# A nanobody at the histidine of a Rhizobium sporulation related protein

A histidine on one of the target's strands lay at the centre of this site, with charged residues beside it and a helix nearby. The target was a sporulation related protein from an unclassified Rhizobium, possibly just one domain of it, and the binder was a nanobody. Every structure and binding outcome here came from computational prediction, not from experiment.

Target sequence: MRYYVYAIHTDDTRNRLHEVFDNLAEAAAIERELQSRTQPGDNYFVRMFPAQNVEEARVKADRMRTVPLMLN

Starting nanobody: QVQLQESGGGLVQAGGSLRVSCAASGRTFLIPLMAWFRQAPGKEREFLAAMYRSGSTHYGDSVRGRFTISRDYAKNSVDLQLDGLRPEDTAVYYCAASLWYVDDYSPSEFEYWGQGTQVTVSS

Positions were numbered sequentially along each chain, not by an antibody scheme. All mutations were in the binder, and each candidate was built from and compared with the reference, the best design up to that point.

## CDR1 and CDR3 along the helix and strand

We began with L to R at position 30 and Y to N at position 101. L30 lay against the target's helix at I30, E33 and L34, while Y101 rested on target L17 and H18 and hydrogen-bonded to R14, L17 and E19. The candidate underperformed in silico. R30 formed salt bridges with target E19 and E26 but left E33 and L34, and N101 held only L17. The new charge pairs apparently did not repay the lost contacts.

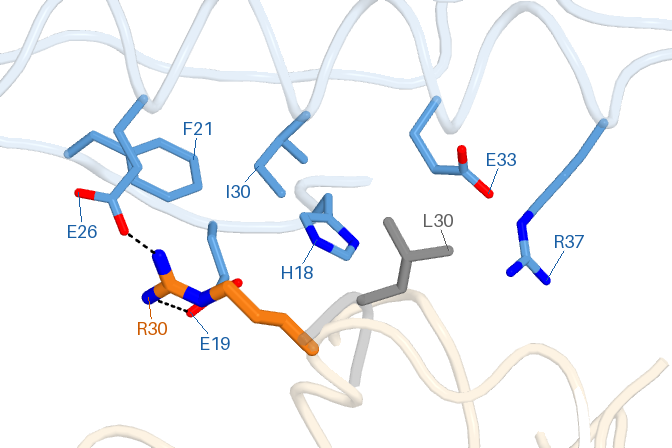
L to R at position 30 near target E19, E26 and I30, with the old side chain gray, the new one orange and target residues blue. The close-ups each come from a single predicted structure, whose polar contacts are dashed; some don't hold up in repeat predictions, and the text doesn't count them.

Next came W to Y at position 100, again with Y to N at position 101. W100 nestled among target A7, R16, H18 and Y44, next to Y101's hold on the strand. This pair was expected to hurt badly. The binder could not be placed reliably, perhaps because tyrosine covered less of that surface, though either mutation could have contributed.

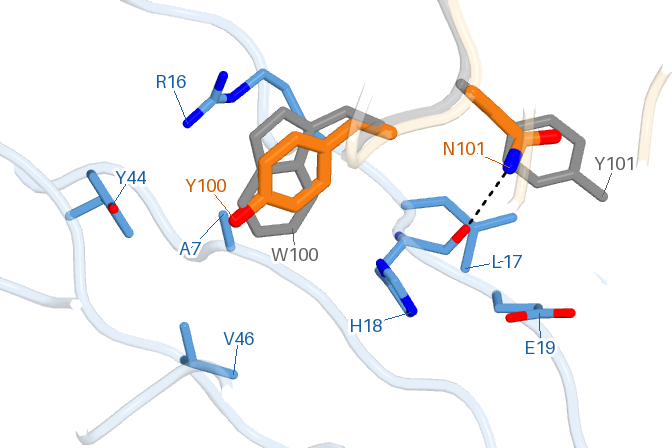
W to Y at position 100 and Y to N at position 101, with target A7, R16, H18 and Y44.

Another candidate combined P to L at position 32 with Y to F at position 112. The proline touched target H18, and the tyrosine hydrogen-bonded to target R37. It underperformed severely in silico. No dependable pose emerged to distinguish the extra bulk from the missing hydroxyl.

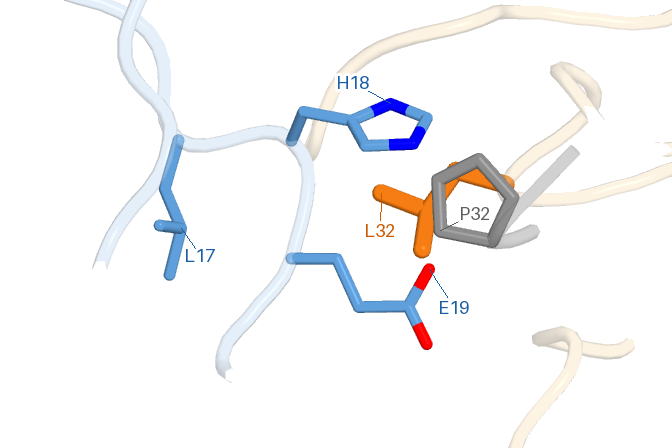
P to L at position 32 beside target L17, H18 and E19.

Then came L to F at position 30, on the target's helix, and Y to F at position 101, on its strand. A large loss was predicted. F30 traded target I30 for R37 and a backbone hydrogen bond to H18. F101 lost its bonds to target R14 and E19, and binder Y112 let go of R37. The larger ring at position 30 may have shifted the fit.

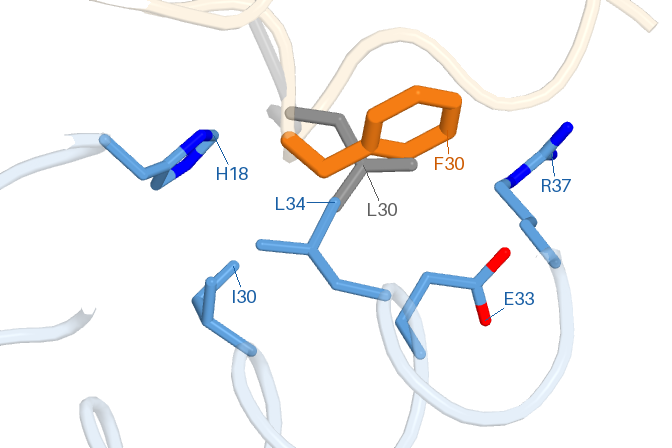
L to F at position 30 among target H18, I30, E33, L34 and R37.

F to L at position 29 was paired with Y to R at position 112. F29 leaned on target I30 and E33, and Y112 bonded to R37. These mutations were expected to hurt. L29 only grazed I30, while R112 put a positive charge near R37, so thinner packing and repulsion were both plausible causes.

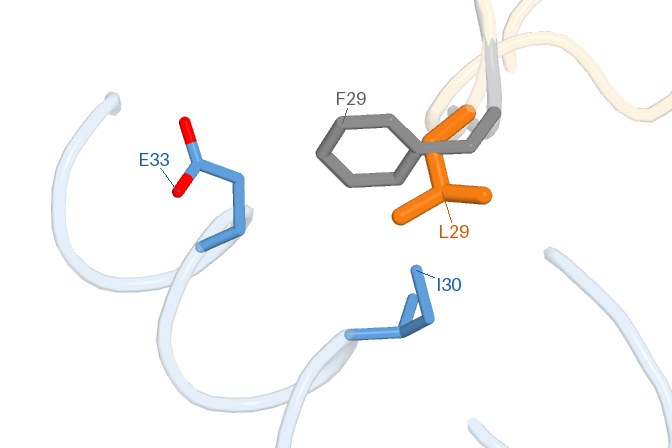
F to L at position 29 beside target I30 and E33.

## CDR3 around R14 and L17

Y to Q at position 101 and Y to L at position 112 replaced the tyrosines that met the target's strand and R37. The candidate matched the reference in silico, and the starting design stayed. Q101 kept its contact and backbone bond with target L17, while L112 had no lasting partner. Neither tyrosine side chain seemed indispensable.

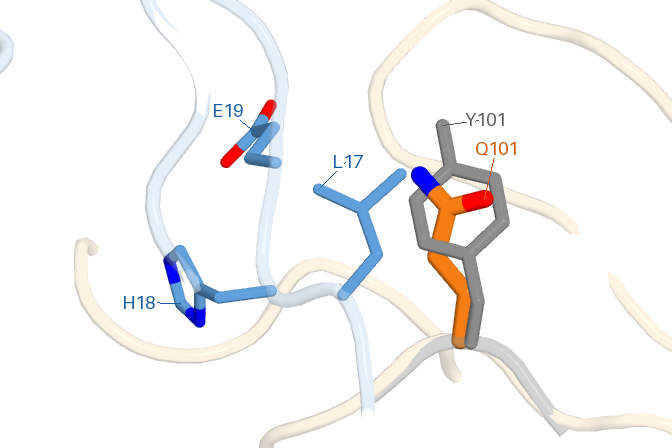
Y to Q at position 101 beside target L17, H18 and E19.

V to A at position 102 trimmed a residue that just brushed target R14. This candidate outperformed the reference in silico and took its place. A102 made no persistent target contact, and binder Y101 lost its hydrogen bond to target E19, so the contacts did not explain the gain.

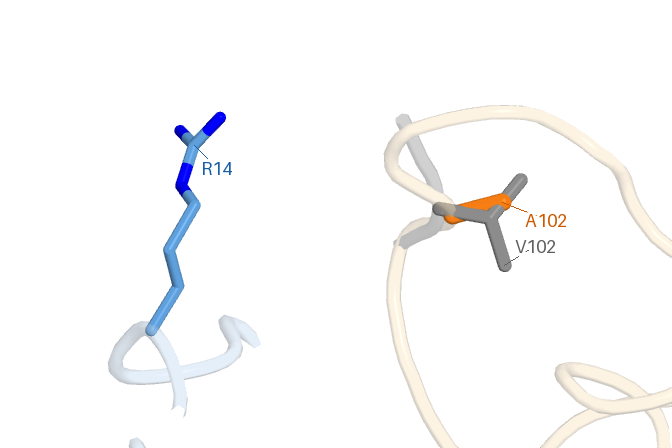
V to A at position 102 near target R14.

## The helix face and the surroundings of H18

With A102 carried forward, F to Y at position 29 added a hydroxyl to the ring lying on target I30 and E33. It was expected neither to help nor to hurt, and was not kept. Y29 hydrogen-bonded to E33 and binder Y101 regained E19, but binder L30 lost target L34. These changes may have cancelled out.

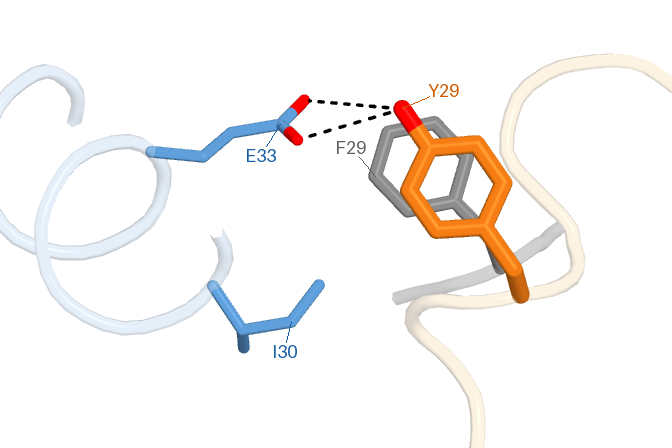
F to Y at position 29 beside target I30 and E33.

P to R at position 32 came with Y to V at position 101, and both original residues touched target H18. In silico, the candidate underperformed by a wide margin. R32 still touched H18 and bonded to its backbone, while V101 kept L17 but left H18. A new hydrogen bond seemingly could not make up for the rings removed.

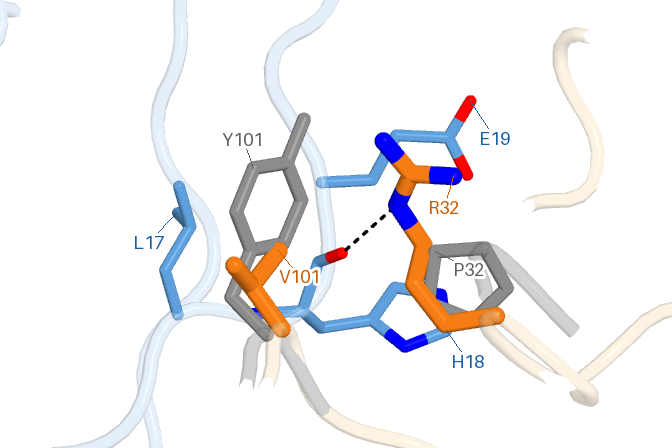
P to R at position 32 and Y to V at position 101, with target L17, H18 and E19.

W to T at position 100 acted alone on the residue spanning target A7, R16, H18 and Y44. The mutation was expected to hurt greatly. The prediction settled on no trustworthy arrangement, probably because a small polar side chain could not replace the broad indole surface.

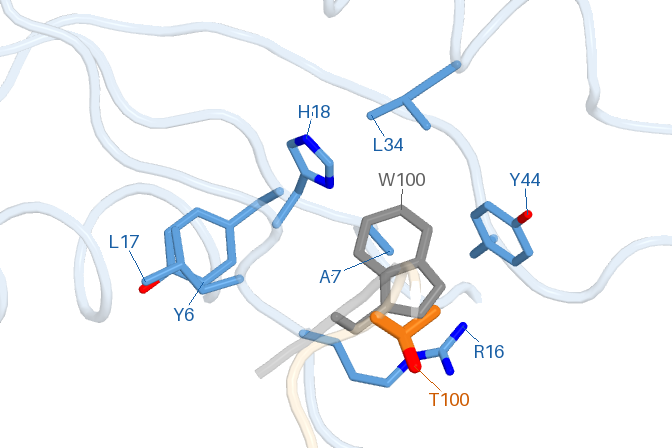
W to T at position 100, overlaid on the reference's pose, with target A7, R16, H18 and Y44.

Y to I at position 101 was joined by D to Y at position 103. Y101 lay on target L17 and H18, and D103 formed a salt bridge with target R14. The candidate ran level with the reference in silico and was set aside. I101 retained L17, and Y103 lay against R14 and hydrogen-bonded to it, apparently a workable substitute for the charge pair.

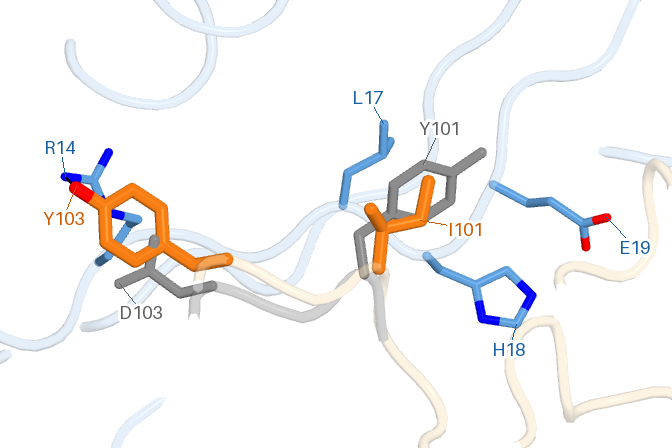
Y to I at position 101 and D to Y at position 103, with target R14, L17 and H18.

P to A at position 32, by itself, removed the ring that touched target H18. The candidate underperformed heavily in silico. A32 scarcely reached the histidine. Proline probably supplied both a close fit and a backbone restraint that shaped the loop.

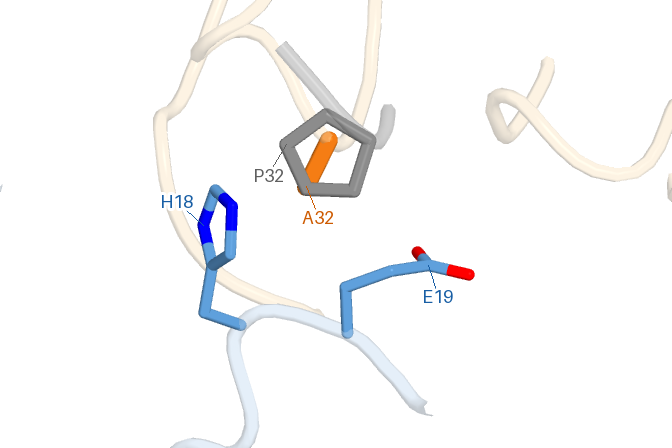
P to A at position 32 near target H18 and E19.

P to K at position 32 put a long, charged chain at that same contact with target H18. A steep loss was predicted, and the binder found no convincing placement. Added reach seemed no replacement for proline's shape, even with the target's acidic E19 nearby.

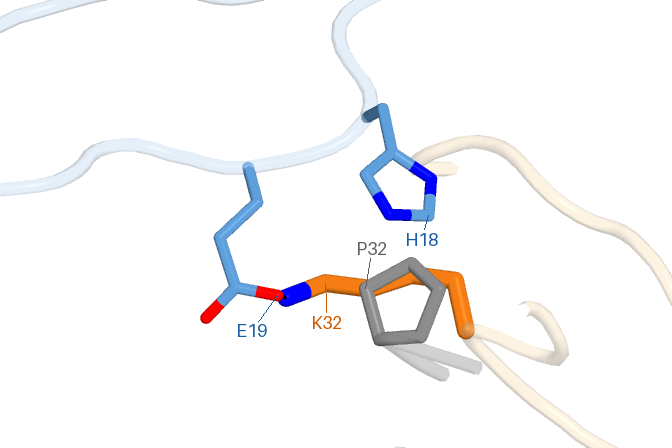
P to K at position 32 near target H18 and E19.

## The charged rim and the strand it surrounds

R to K at position 27 accompanied P to N at position 32. R27 formed a salt bridge with target E33, and P32 touched H18. Together they were expected to hurt. K27 kept the bridge but sat near the target's positive R37, while N32 swapped packing against H18 for a bond to its backbone. Given the earlier results, losing proline was the likelier cause.

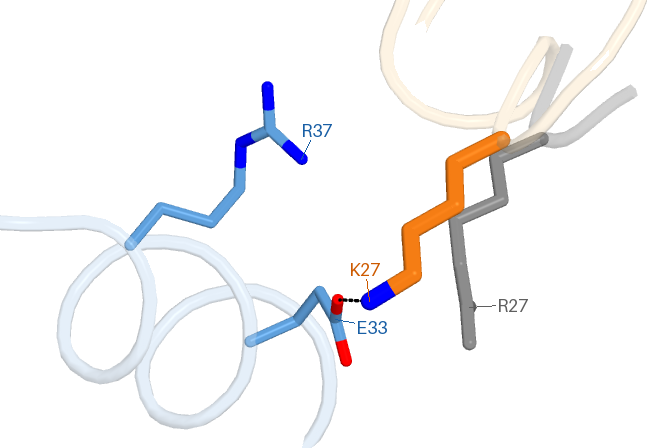
R to K at position 27 near target E33 and R37.

In CDR2, R to W at position 53 replaced the salt-bridge partner of target E19. This candidate greatly underperformed the reference in silico. Its pose was too uncertain to read, but a bulky, neutral ring was plausibly a poor neighbour for the carboxylate.

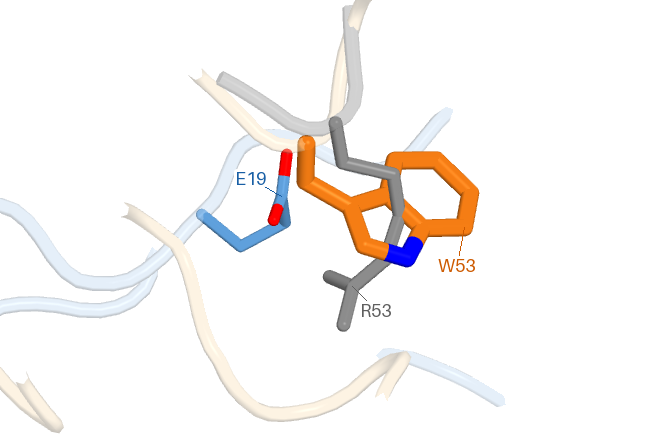
R to W at position 53, overlaid on the reference's pose, with target E19.

P to F at position 32 and Y to F at position 112 altered the contacts with target H18 and R37. They were expected to hurt severely, and no reliable complex was modelled. Since an earlier candidate had tolerated losing Y112, suspicion fell mainly on position 32.

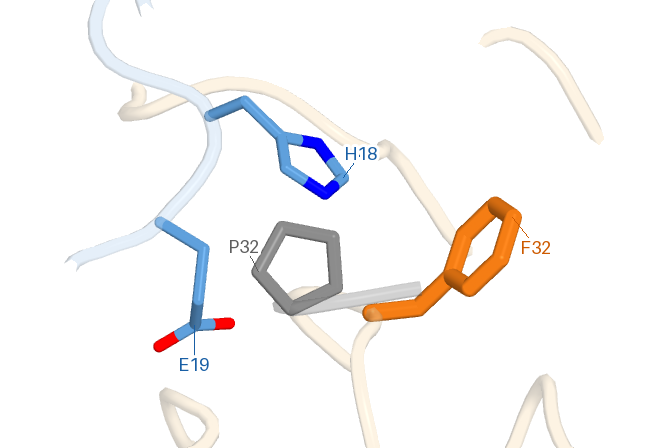
P to F at position 32, overlaid on the reference's pose, with target H18 and E19.

P to A at position 32 returned with W to F at position 100, shrinking two residues that met target H18. The result was marked underperformance in silico, with the binder's position unresolved. The alanine had been very costly alone, so the phenylalanine could not be judged separately.

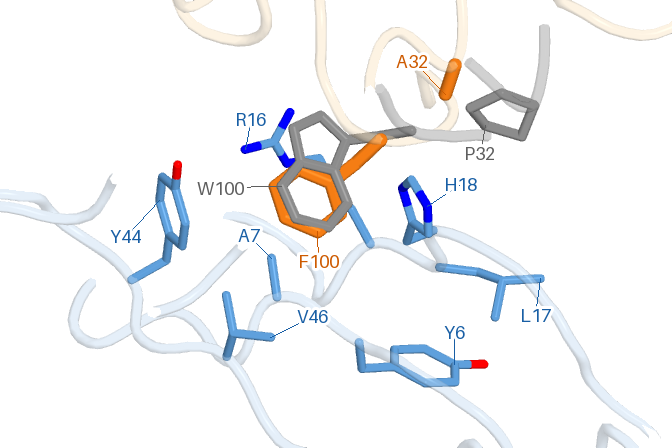
P to A at position 32 and W to F at position 100, with target A7, R16, H18 and Y44.

P to L at position 32 and Y to R at position 101 also replaced neighbours of target H18. This pair was expected to hurt substantially. L32 still touched H18 and R101 kept L17, but binder F29 lost target I30, and binder D103 no longer lay against R14. Touching the histidine was evidently not enough, perhaps because the loops had shifted.

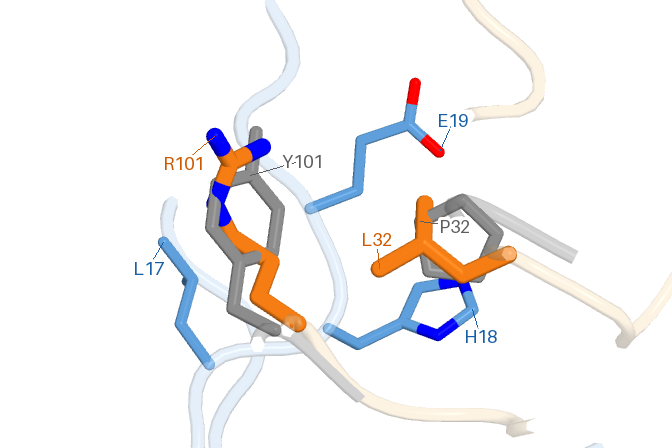
P to L at position 32 and Y to R at position 101, with target L17, H18 and E19.

R to K at position 27 was then combined with D to E at position 103, at the salt bridges to target E33 and R14. The candidate outperformed the reference in silico and replaced it. Both bridges persisted, although K27 again sat near target R37. Altered side-chain lengths may have improved their geometry, but the contacts showed no clear cause, and neither mutation was tested alone.

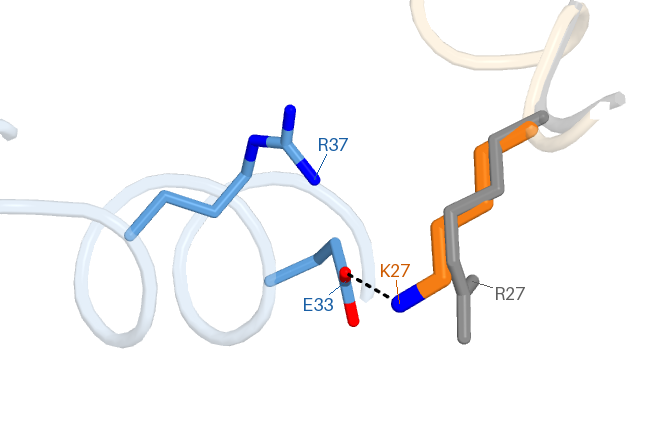
R to K at position 27 near target E33 and R37.

## What the target asked of a binder

The best design carried K27, A102 and E103, and it far outperformed the starting nanobody in silico, with a confidently predicted interface.

Final nanobody: QVQLQESGGGLVQAGGSLRVSCAASGKTFLIPLMAWFRQAPGKEREFLAAMYRSGSTHYGDSVRGRFTISRDYAKNSVDLQLDGLRPEDTAVYYCAASLWYAEDYSPSEFEYWGQGTQVTVSS

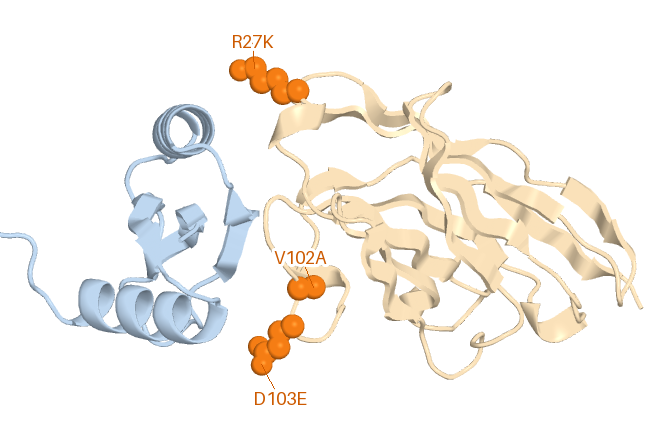
The whole final complex, with the target pale blue, the binder pale orange and side chains that differ from the start as orange spheres.

The predictions favored proline at binder position 32 and tryptophan at 100, both against target H18, with the tryptophan extending to A7, R16 and Y44. On the helix, they favored an aromatic ring at 29 and leucine at 30. Around these, they favored complementary charges: lysine at 27 for target E33, arginine at 53 for E19 and glutamate at 103 for R14.

Position 101 accepted glutamine or isoleucine in some combinations, keeping its backbone bond to target L17, and alanine was preferred to valine at 102. The predictions argued against replacing P32, shrinking W100 or putting bulk in place of the charge at 53, and, less firmly, against a positive charge at 112 beside target R37.